# Fitting a nanobody to the helices of a MIF4G domain

A surface that mixes oily and polar groups poses a double problem: a binder has to cover the hydrocarbon without stranding the hydrogen-bonding groups beside it. Our target, a MIF4G domain-containing protein from flowering plants (Mesangiospermae), presents such a surface, with isoleucines and valines lying among polar and charged residues on helices and a connecting loop.

Target sequence: MTAPEQEAERRDKERMVKLRTLGNIRLIGELLKQKMVPEKIVHHIVQVLLGPDDKACPAEENVEAICQFFNTIGKQLDESPKSRRINDAYFNRLKELTSNPQLAPRLRFMVQDVLDLRTSNWVPRREEVICLLLNILL

Starting nanobody (VHH): QWQLVESGGGLVQAGGSLRLSCTASGFTVSTAYVGWYRQTAGNEREWVAFIFSDGPPDYADSVKGRFTISRDNAKNTVYLQMNSLKPEDTAVYYCAAFTIRIYDASWGQGTPVTVSS

Predicted structure:
Amino acid sequence: MTAPEQEAERRDKERMVKLRTLGNIRLIGELLKQKMVPEKIVHHIVQVLLGPDDKACPAEENVEAICQFFNTIGKQLDESPKSRRINDAYFNRLKELTSNPQLAPRLRFMVQDVLDLRTSNWVPRREEVICLLLNILL
Amino acid sequence: QWQLVESGGGLVQAGGSLRLSCTASGFTVSTAYVGWYRQTAGNEREWVAFIFSDGPPDYADSVKGRFTISRDNAKNTVYLQMNSLKPEDTAVYYCAAFTIRIYDASWGQGTPVTVSS
């Protein structure tokens, strides 16, 4: 196997792990919505993904996972008074990431979308457009 | 492939005790979130207990003080010690495991527990 072929296989393996990680985050979020996991597990997961050093830029796949996780469970965290205070700290750190040059522009945009989602009280822009289109067609 | 096998269920009188086991293959329980759930006929599943790594376990309010979750890394097994059992603890008990990065574990077949008056 040539060096380019070895690199292609490594990249494909990394992609498969990334896709599985994002799927697991959605599953954990849905379990929280159904009260099948305690909130402290959710906070532990966010803290693992962000990492212990608030000055270090999280890995690219962790940023994507964080964004997917908050798309799934951010509303519920804000509805719990205890978790909302902790969630405020998460979003302060996310705000700093939107201007971090170590993070690729696509990822900074994804983080900004999550910040905007929270500001709009967790109403997704895409879902609003789809609902309007369905109402027009019906 | 991840597999979880529950065992230890049975019939017990109220006030009695049972210990459930959840034995894993294909992964290491010490690196996973492992939980116990239960389901009665016609109702939604409810979680019962969780354990992860070195953190303290967590319990549903309905079982706190009566149930204890623990882990034996050498046997790759998670236990649910159920004491002071009540008829309302009658259910099929399932374990599940997950990690952030690698795999979802499927639900096992479950182990039925019946607590009689």
């Amino acid at each position: 196997m040539t060096a380019p072929e070895q690199e292609a296989e490594r990249r494909d393996k990394e992609r498969m792990v990334k896709l599985r990680t994002l799927g697991n985050i959605r599953l954990i979020g849905e379990l929280l919505k159904q009260k099948m996991v305690p909130e402290k597990i959710v906070h532990h997961i966010v803290q693992v993904l962000l990492g212990p050093d608030d000055k270090a830029c999280p890995a690219e796949e962790n940023v994507e996972a964080i964004c997917q996780f908050f798309n799934t469970i951010g509303k519920q965290l804000d509805e719990s008074p205890k978790s909302r205070r902790i969630n405020d700290a998460y979003f302060n750190r996310l705000k700093e990431l939107t201007s971090n040059p170590q993070l690729a522009p696509r990822l900074r945009f994804m983080v900004q979308d999550v910040l905007d989602l929270r500001t709009s009280n967790w109403v997704p822009r895409r879902e609003e457009v789809i609902c309007l289109l369905l109402n027009i067609l019906l | 492939q991840w597999q979880l096998v529950e065992s230890g269920g049975g019939l017990v009188q109220a006030g009695g005790s049972l210990r459930l086991s959840c034995t894993a293959s294909g992964f290491t329980v010490s690196t996973a979130y492992v939980g116990w759930y239960r389901q009665t006929a016609g109702n939604e599943r409810e979680w019962v207990a969780f354990i992860f790594s070195d953190g303290p376990p967590d319990y549903a309010d309905s079982v706190k003080g009566r149930f204890t979750i623990s882990r034996d890394n050498a046997k790759n097994t998670v236990y649910l010690q159920m004491n002071s059992l009540k008829p309302e603890d009658t259910a099929v008990y399932y374990c599940a495991a997950f990690t952030i990065r690698i795999y979802d574990a499927s639900w096992g077949q479950g182990t039925p527990v019946t607590v009689s008056s």

All structures and binding effects here are computed, not measured. Numbering is sequential along each chain and follows no antibody scheme. Target residues are labelled as such, and all others belong to the binder. Each variant is built from, and compared with, the best design so far, called the incumbent.

## The CDRs and the target's helices

Problem: Tyr33 in CDR1 rests against target Ile41, His44 and Ile45 and hydrogen-bonds to that histidine. Arg101 in CDR3 forms a salt bridge with target Glu61 and hydrogen-bonds to target Asn62 and, through its backbone, Thr21. Would p.Tyr33Val + p.Arg101Met mature affinity?

Solution: No, it erodes predicted affinity, and no reliable pose emerges. Losing an aromatic ring or a charge could each be responsible, and this pair cannot separate them.

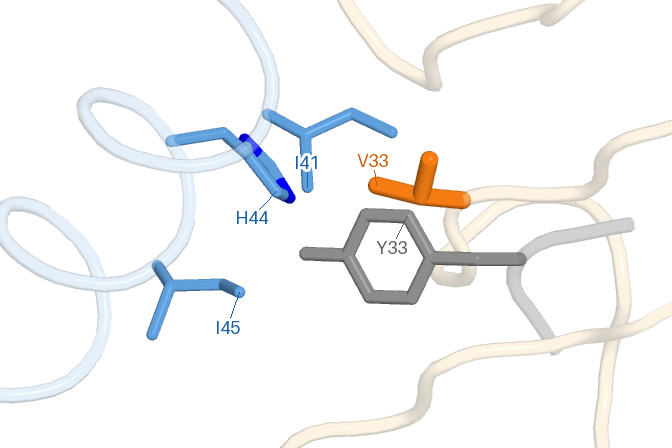
Close-up of p.Tyr33Val, with the old side chain gray, the new one orange and target Ile41, His44 and Ile45 blue. Dashes in these pictures mark polar contacts in a single prediction; the text counts only contacts that most of the models share.

Problem: Phe52 in CDR2 leans on target His44. Should p.Phe52Tyr be considered a downgrade from the incumbent?

Solution: No, it is a large predicted upgrade and becomes the incumbent. Tyr52 keeps target His44 and also reaches Lys40 and Ile41. The hydroxyl probably suits this partly polar stretch of helix while the ring preserves the packing.

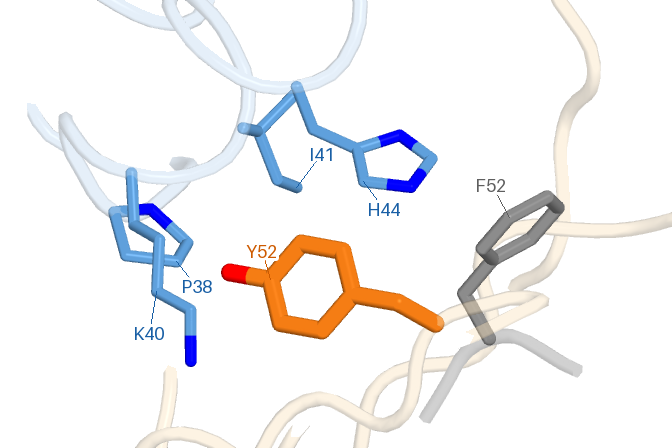
Close-up of p.Phe52Tyr with target Pro38, Lys40, Ile41 and His44.

Problem: In this incumbent, Arg101 only grazes target Val17, Arg20, Thr21 and Asn24. Does p.Arg101Gly cost us any binding?

Solution: Yes, predicted binding is lost, so arginine stays. Gly101 makes a backbone hydrogen bond to target Thr21, but neighbouring Ile100 loses target Ile25. Glycine's flexibility may loosen CDR3.

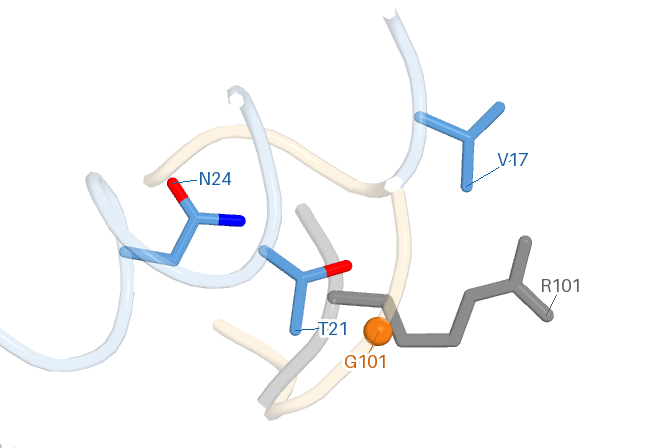
Close-up of p.Arg101Gly with target Val17, Thr21 and Asn24.

Problem: Phe50 in CDR2 covers target Val37, Pro38 and Ile41, where loop meets helix. Would p.Phe50Asn be an affinity-maturing change?

Solution: No, computed affinity erodes sharply, and the binder cannot be placed with confidence. A small polar amide is probably a poor cover for this nonpolar patch.

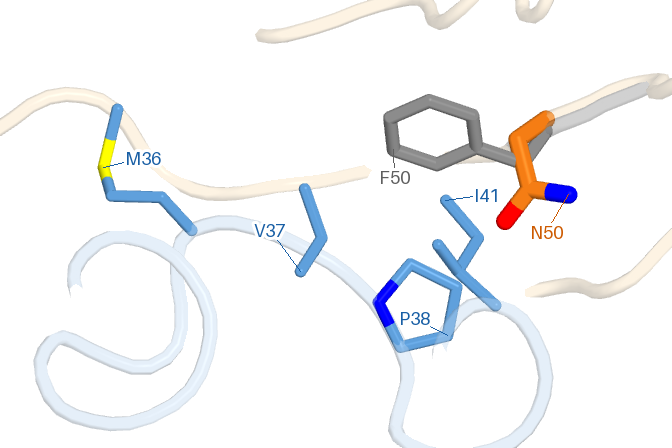
The p.Phe50Asn variant laid onto the incumbent's pose, with target Met36, Val37, Pro38 and Ile41.

## Along CDR3 and across to CDR2

Problem: Ile102 in CDR3 hydrogen-bonds to target Asn24 through its backbone. Is p.Ile102Val a downgrade?

Solution: No, it is predicted to be essentially a lateral move, and the incumbent stays. Val102 only brushes target Arg20 and Asn24. The carbon removed was apparently doing little at the interface.

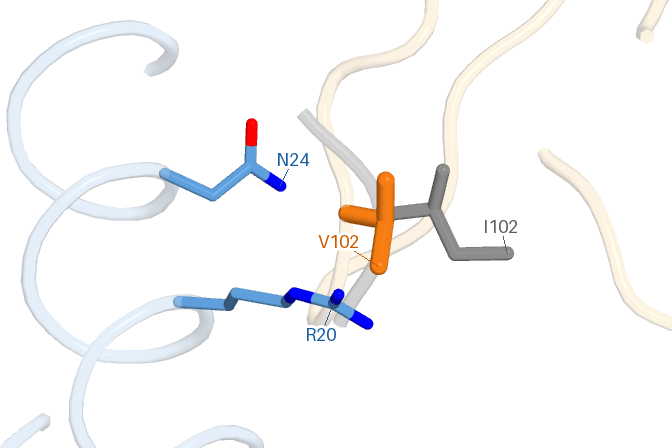
Close-up of p.Ile102Val with target Arg20 and Asn24.

Problem: Tyr103 in CDR3 lies against target Leu27, while Arg101 skims the same helix. Does p.Arg101Gly + p.Tyr103Leu cost us anything?

Solution: Yes, much of the modelled binding is lost, and no dependable pose remains. Gly101 alone did less harm, so Leu103 seems to add to the damage, at least in a loop that glycine may already have loosened.

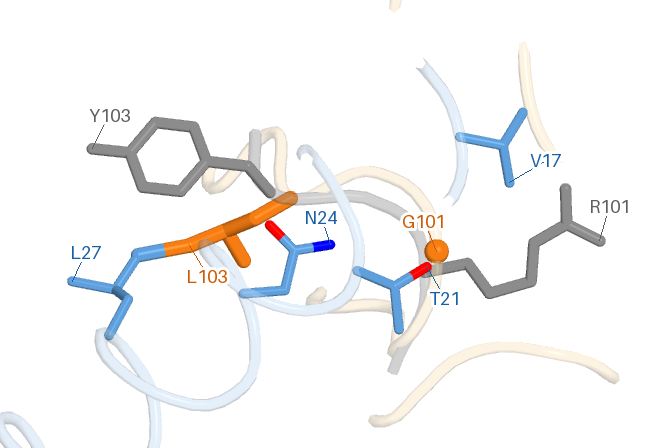
Close-up of p.Arg101Gly + p.Tyr103Leu with target Val17, Thr21, Asn24 and Leu27.

Problem: The backbone of Pro56 in CDR2 hydrogen-bonds to target Lys40. Would p.Pro56Asn mature affinity?

Solution: No, predicted affinity stays flat, and proline is retained. Asn56 finds no lasting partner, and Ile100 loses target Ile25. Meanwhile Asp54 settles against target His44, Phe98 reaches target Leu31, and Arg101 forms a salt bridge with target Glu61. These shifts may simply cancel.

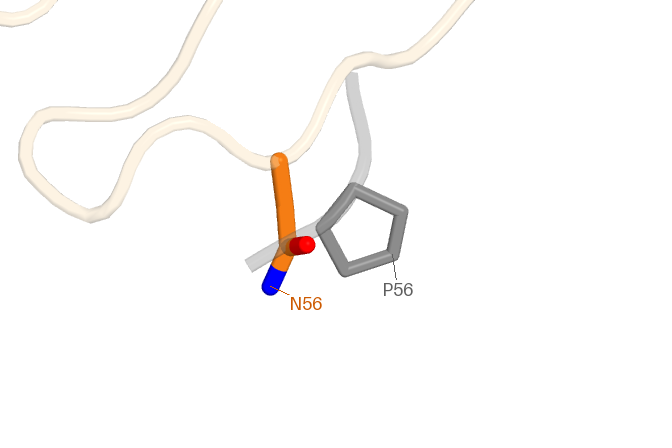
Close-up of p.Pro56Asn, with the old binder laid onto the new pose and no target residue near enough to draw.

Problem: Tyr52 contacts target Lys40, Ile41 and His44, and Arg101 sits lightly near target Thr21. Should we count p.Tyr52Phe + p.Arg101Gly as a downgrade?

Solution: Yes, a steep predicted downgrade, with the pose left uncertain. That fits the single mutations, in which Phe52 trailed tyrosine and Gly101 trailed arginine.

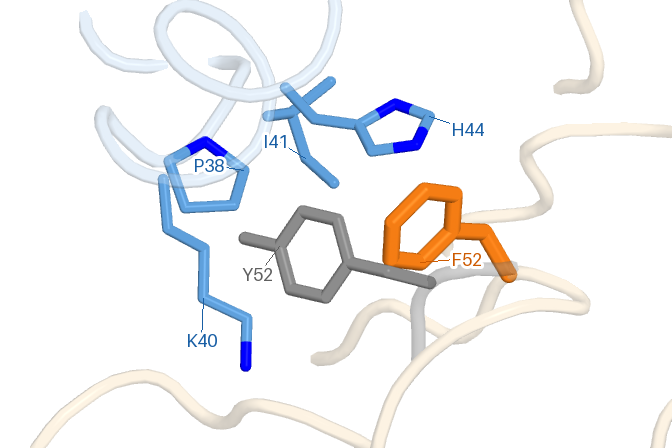
Close-up of p.Tyr52Phe with target Pro38, Lys40, Ile41 and His44.

Problem: Pro57 in CDR2 just reaches target Lys40, and Tyr103 rests on target Leu27. Is there a binding cost to p.Pro57Gln + p.Tyr103Asp?

Solution: No cost; computed binding holds, though neither mutation is kept. Gln57 has no stable contact, Asp103 grazes target Asn24, and Asp58 loses target Lys40. In the framework, Gln39 and Glu44 now meet target Asp12, and the Gly42 backbone hydrogen-bonds to target Glu9. These contacts may compensate, and a ring at 103 appears dispensable in this setting.

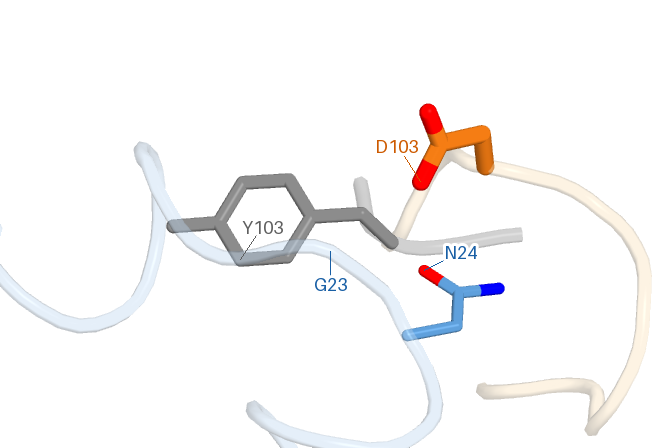
Close-up of p.Tyr103Asp with target Gly23 and Asn24, the old binder laid onto the new pose.

## From target Pro38 to Val48

Problem: In CDR2, Asp54 hydrogen-bonds to target His44, and Asp58 sits against target Pro38 and Lys40. Would p.Asp54Asn + p.Asp58Tyr mature affinity?

Solution: No, predicted affinity erodes badly, and no convincing complex forms. Tyrosine may be too bulky at 58, or removing both negative charges near target Lys40 may hurt. Neither mutation can be blamed alone.

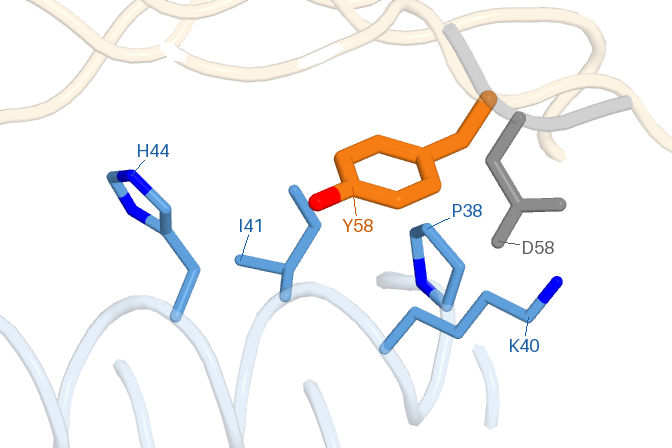
Close-up of p.Asp58Tyr with target Pro38, Lys40, Ile41 and His44.

Problem: Phe50 spans target Val37, Pro38 and Ile41. Is p.Phe50Tyr a step down from the incumbent?

Solution: No, the prediction is a sideways move, and phenylalanine stays. Tyr50 covers the same residues. Taken with the asparagine result, this suggests that the ring matters and a hydroxyl is merely tolerated.

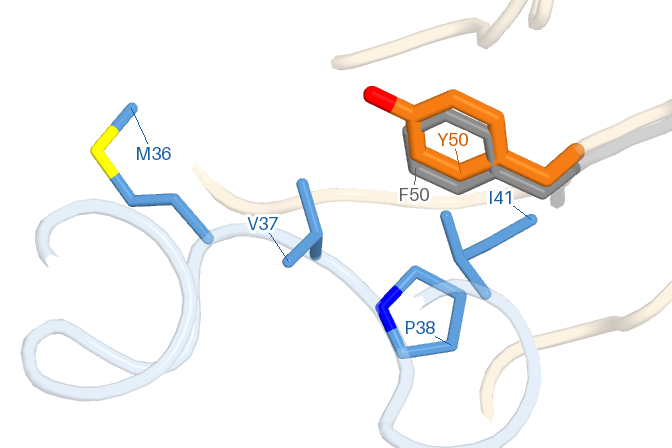
Close-up of p.Phe50Tyr with target Met36, Val37, Pro38 and Ile41.

Problem: Ile100 in CDR3 nestles among target Ile25, Ile45 and Val48, its backbone hydrogen-bonded to target Asn24. Does p.Ile100His cost us binding?

Solution: Yes, the predicted loss is large, and there is no trustworthy pose to inspect. A flat, polar imidazole probably fits poorly among these aliphatic side chains.

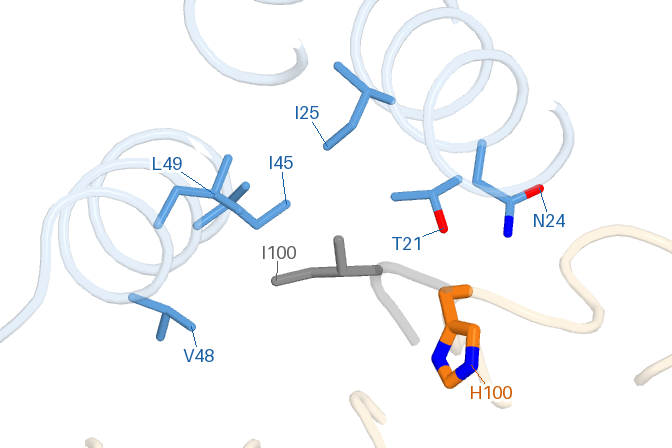
The p.Ile100His variant laid onto the incumbent's pose, with target residues including Asn24, Ile25, Ile45 and Val48.

Problem: Asp54 offers a hydrogen bond to target His44. Would p.Asp54Ser count as affinity maturation?

Solution: No, modelled affinity stays level, and aspartate remains. Ser54 hydrogen-bonds to target His44 through both side chain and backbone, while Phe50 loses target Ile41. A small polar residue seems sufficient here, even without a charge.

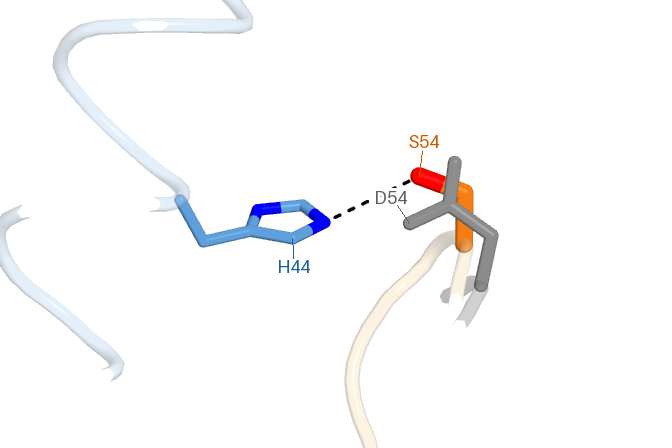
Close-up of p.Asp54Ser with target His44.

Problem: Asp54 pairs with target His44, while Arg101 lightly touches target Val17, Arg20, Thr21 and Asn24. Should p.Asp54His + p.Arg101Ile be considered a downgrade?

Solution: Yes, a severe one in the prediction, with no settled pose. Histidine may crowd a spot that accepts aspartate and serine, or branched isoleucine may strain CDR3. Their separate effects are unknown.

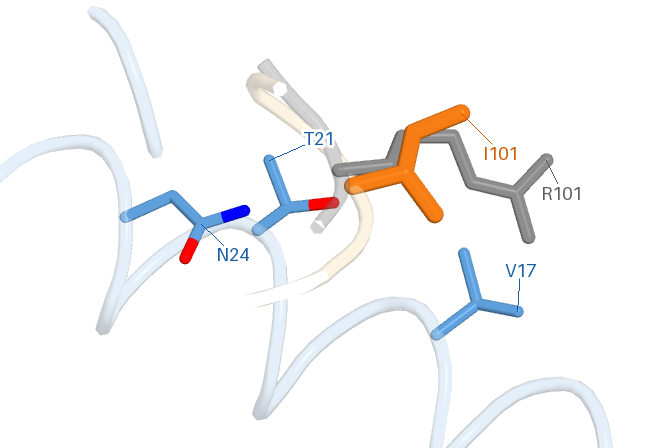
Close-up of p.Arg101Ile with target Val17, Thr21 and Asn24.

## The target's Asn24 helix and the adjoining loop

Problem: Asp58 contacts target Pro38 and Lys40, and the Ile102 backbone hydrogen-bonds to target Asn24. Does p.Asp58Thr + p.Ile102Arg cost us anything?

Solution: No, it gains predicted binding, and both mutations join the incumbent. Thr58 keeps target Pro38, Arg102 only skims target Asn24, and Ile100 now reaches target Leu49. Better seating of Ile100 might help, but the contacts offer no clear explanation, and neither mutation earns separate credit.

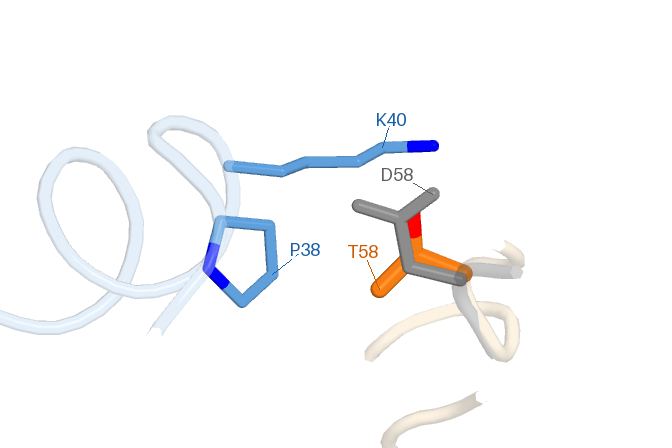
Close-up of p.Asp58Thr with target Pro38 and Lys40.

Problem: Phe98 in CDR3 presses against target Ile28, Val37 and Ile41. Would p.Phe98Leu mature affinity?

Solution: No, expected affinity falls steeply, and the binder's placement becomes unclear. Leucine is also hydrophobic, so this spot probably needs the reach and flat face of the ring.

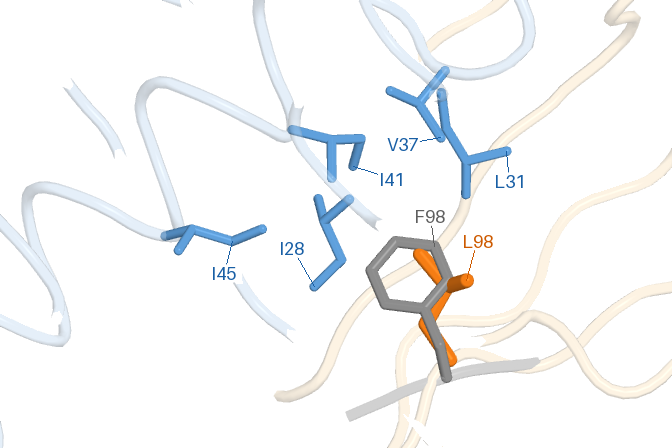
The p.Phe98Leu variant laid onto the incumbent's pose, with target Ile28, Leu31, Val37, Ile41 and Ile45.

Problem: Asp104 in CDR3 has no persistent contact with the target. Is p.Asp104Gly a downgrade?

Solution: No, it is a predicted upgrade and becomes the incumbent. The backbones of Gly104 and Arg102 now hydrogen-bond to target Asn24. Tyr103 trades its own backbone bond to that residue for packing against target Gly23 and Asn24, and Ile100 loses target Leu49. Glycine may let the loop turn its backbone toward the helix, and shedding a charge may also help.

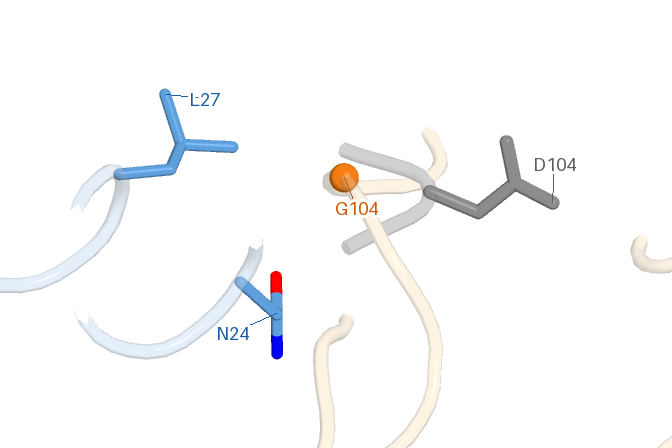
Close-up of p.Asp104Gly with target Asn24 and Leu27.

## The whole interface

The best design overall carries p.Phe52Tyr + p.Asp58Thr + p.Ile102Arg + p.Asp104Gly. It is predicted to bind far better than the start, with a confidently modelled interface.

Final sequence: QWQLVESGGGLVQAGGSLRLSCTASGFTVSTAYVGWYRQTAGNEREWVAFIYSDGPPTYADSVKGRFTISRDNAKNTVYLQMNSLKPEDTAVYYCAAFTIRRYGASWGQGTPVTVSS

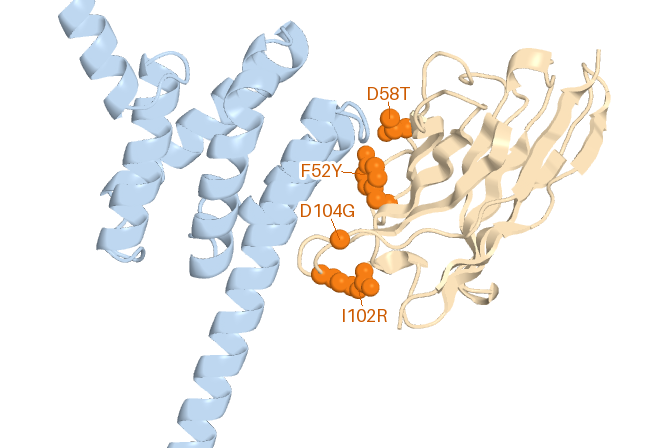
The final complex, with the target pale blue, the binder pale orange and side chains that differ from the start as orange spheres.

The predictions favor aromatic cover around target Ile41: phenylalanine at 98, phenylalanine or tyrosine at 50, and tyrosine at 52. Tyr33 belongs to this cluster too, though it was only changed in a pair. Beside them, aliphatic Ile100 meets target Ile45 and Val48. Framework Tyr37, Trp47 and Trp107, never varied, cover the target loop from Met36 to Pro38.

For the polar groups, the predictions favor a small hydrogen-bonding residue at 54, facing target His44, and a CDR3 backbone that engages target Asn24. Glycine helps at 104 but hurts at 101, where arginine is preferred. Thr58 and Arg102 are favored together, while positions 56 and 57 appear permissive.

The changes to avoid, by these predictions, are Tyr58 with Asn54, His54 with Ile101, Leu103 with Gly101 and, most clearly, a smaller side chain at 98 or a polar replacement for the hydrocarbon at 50 or 100.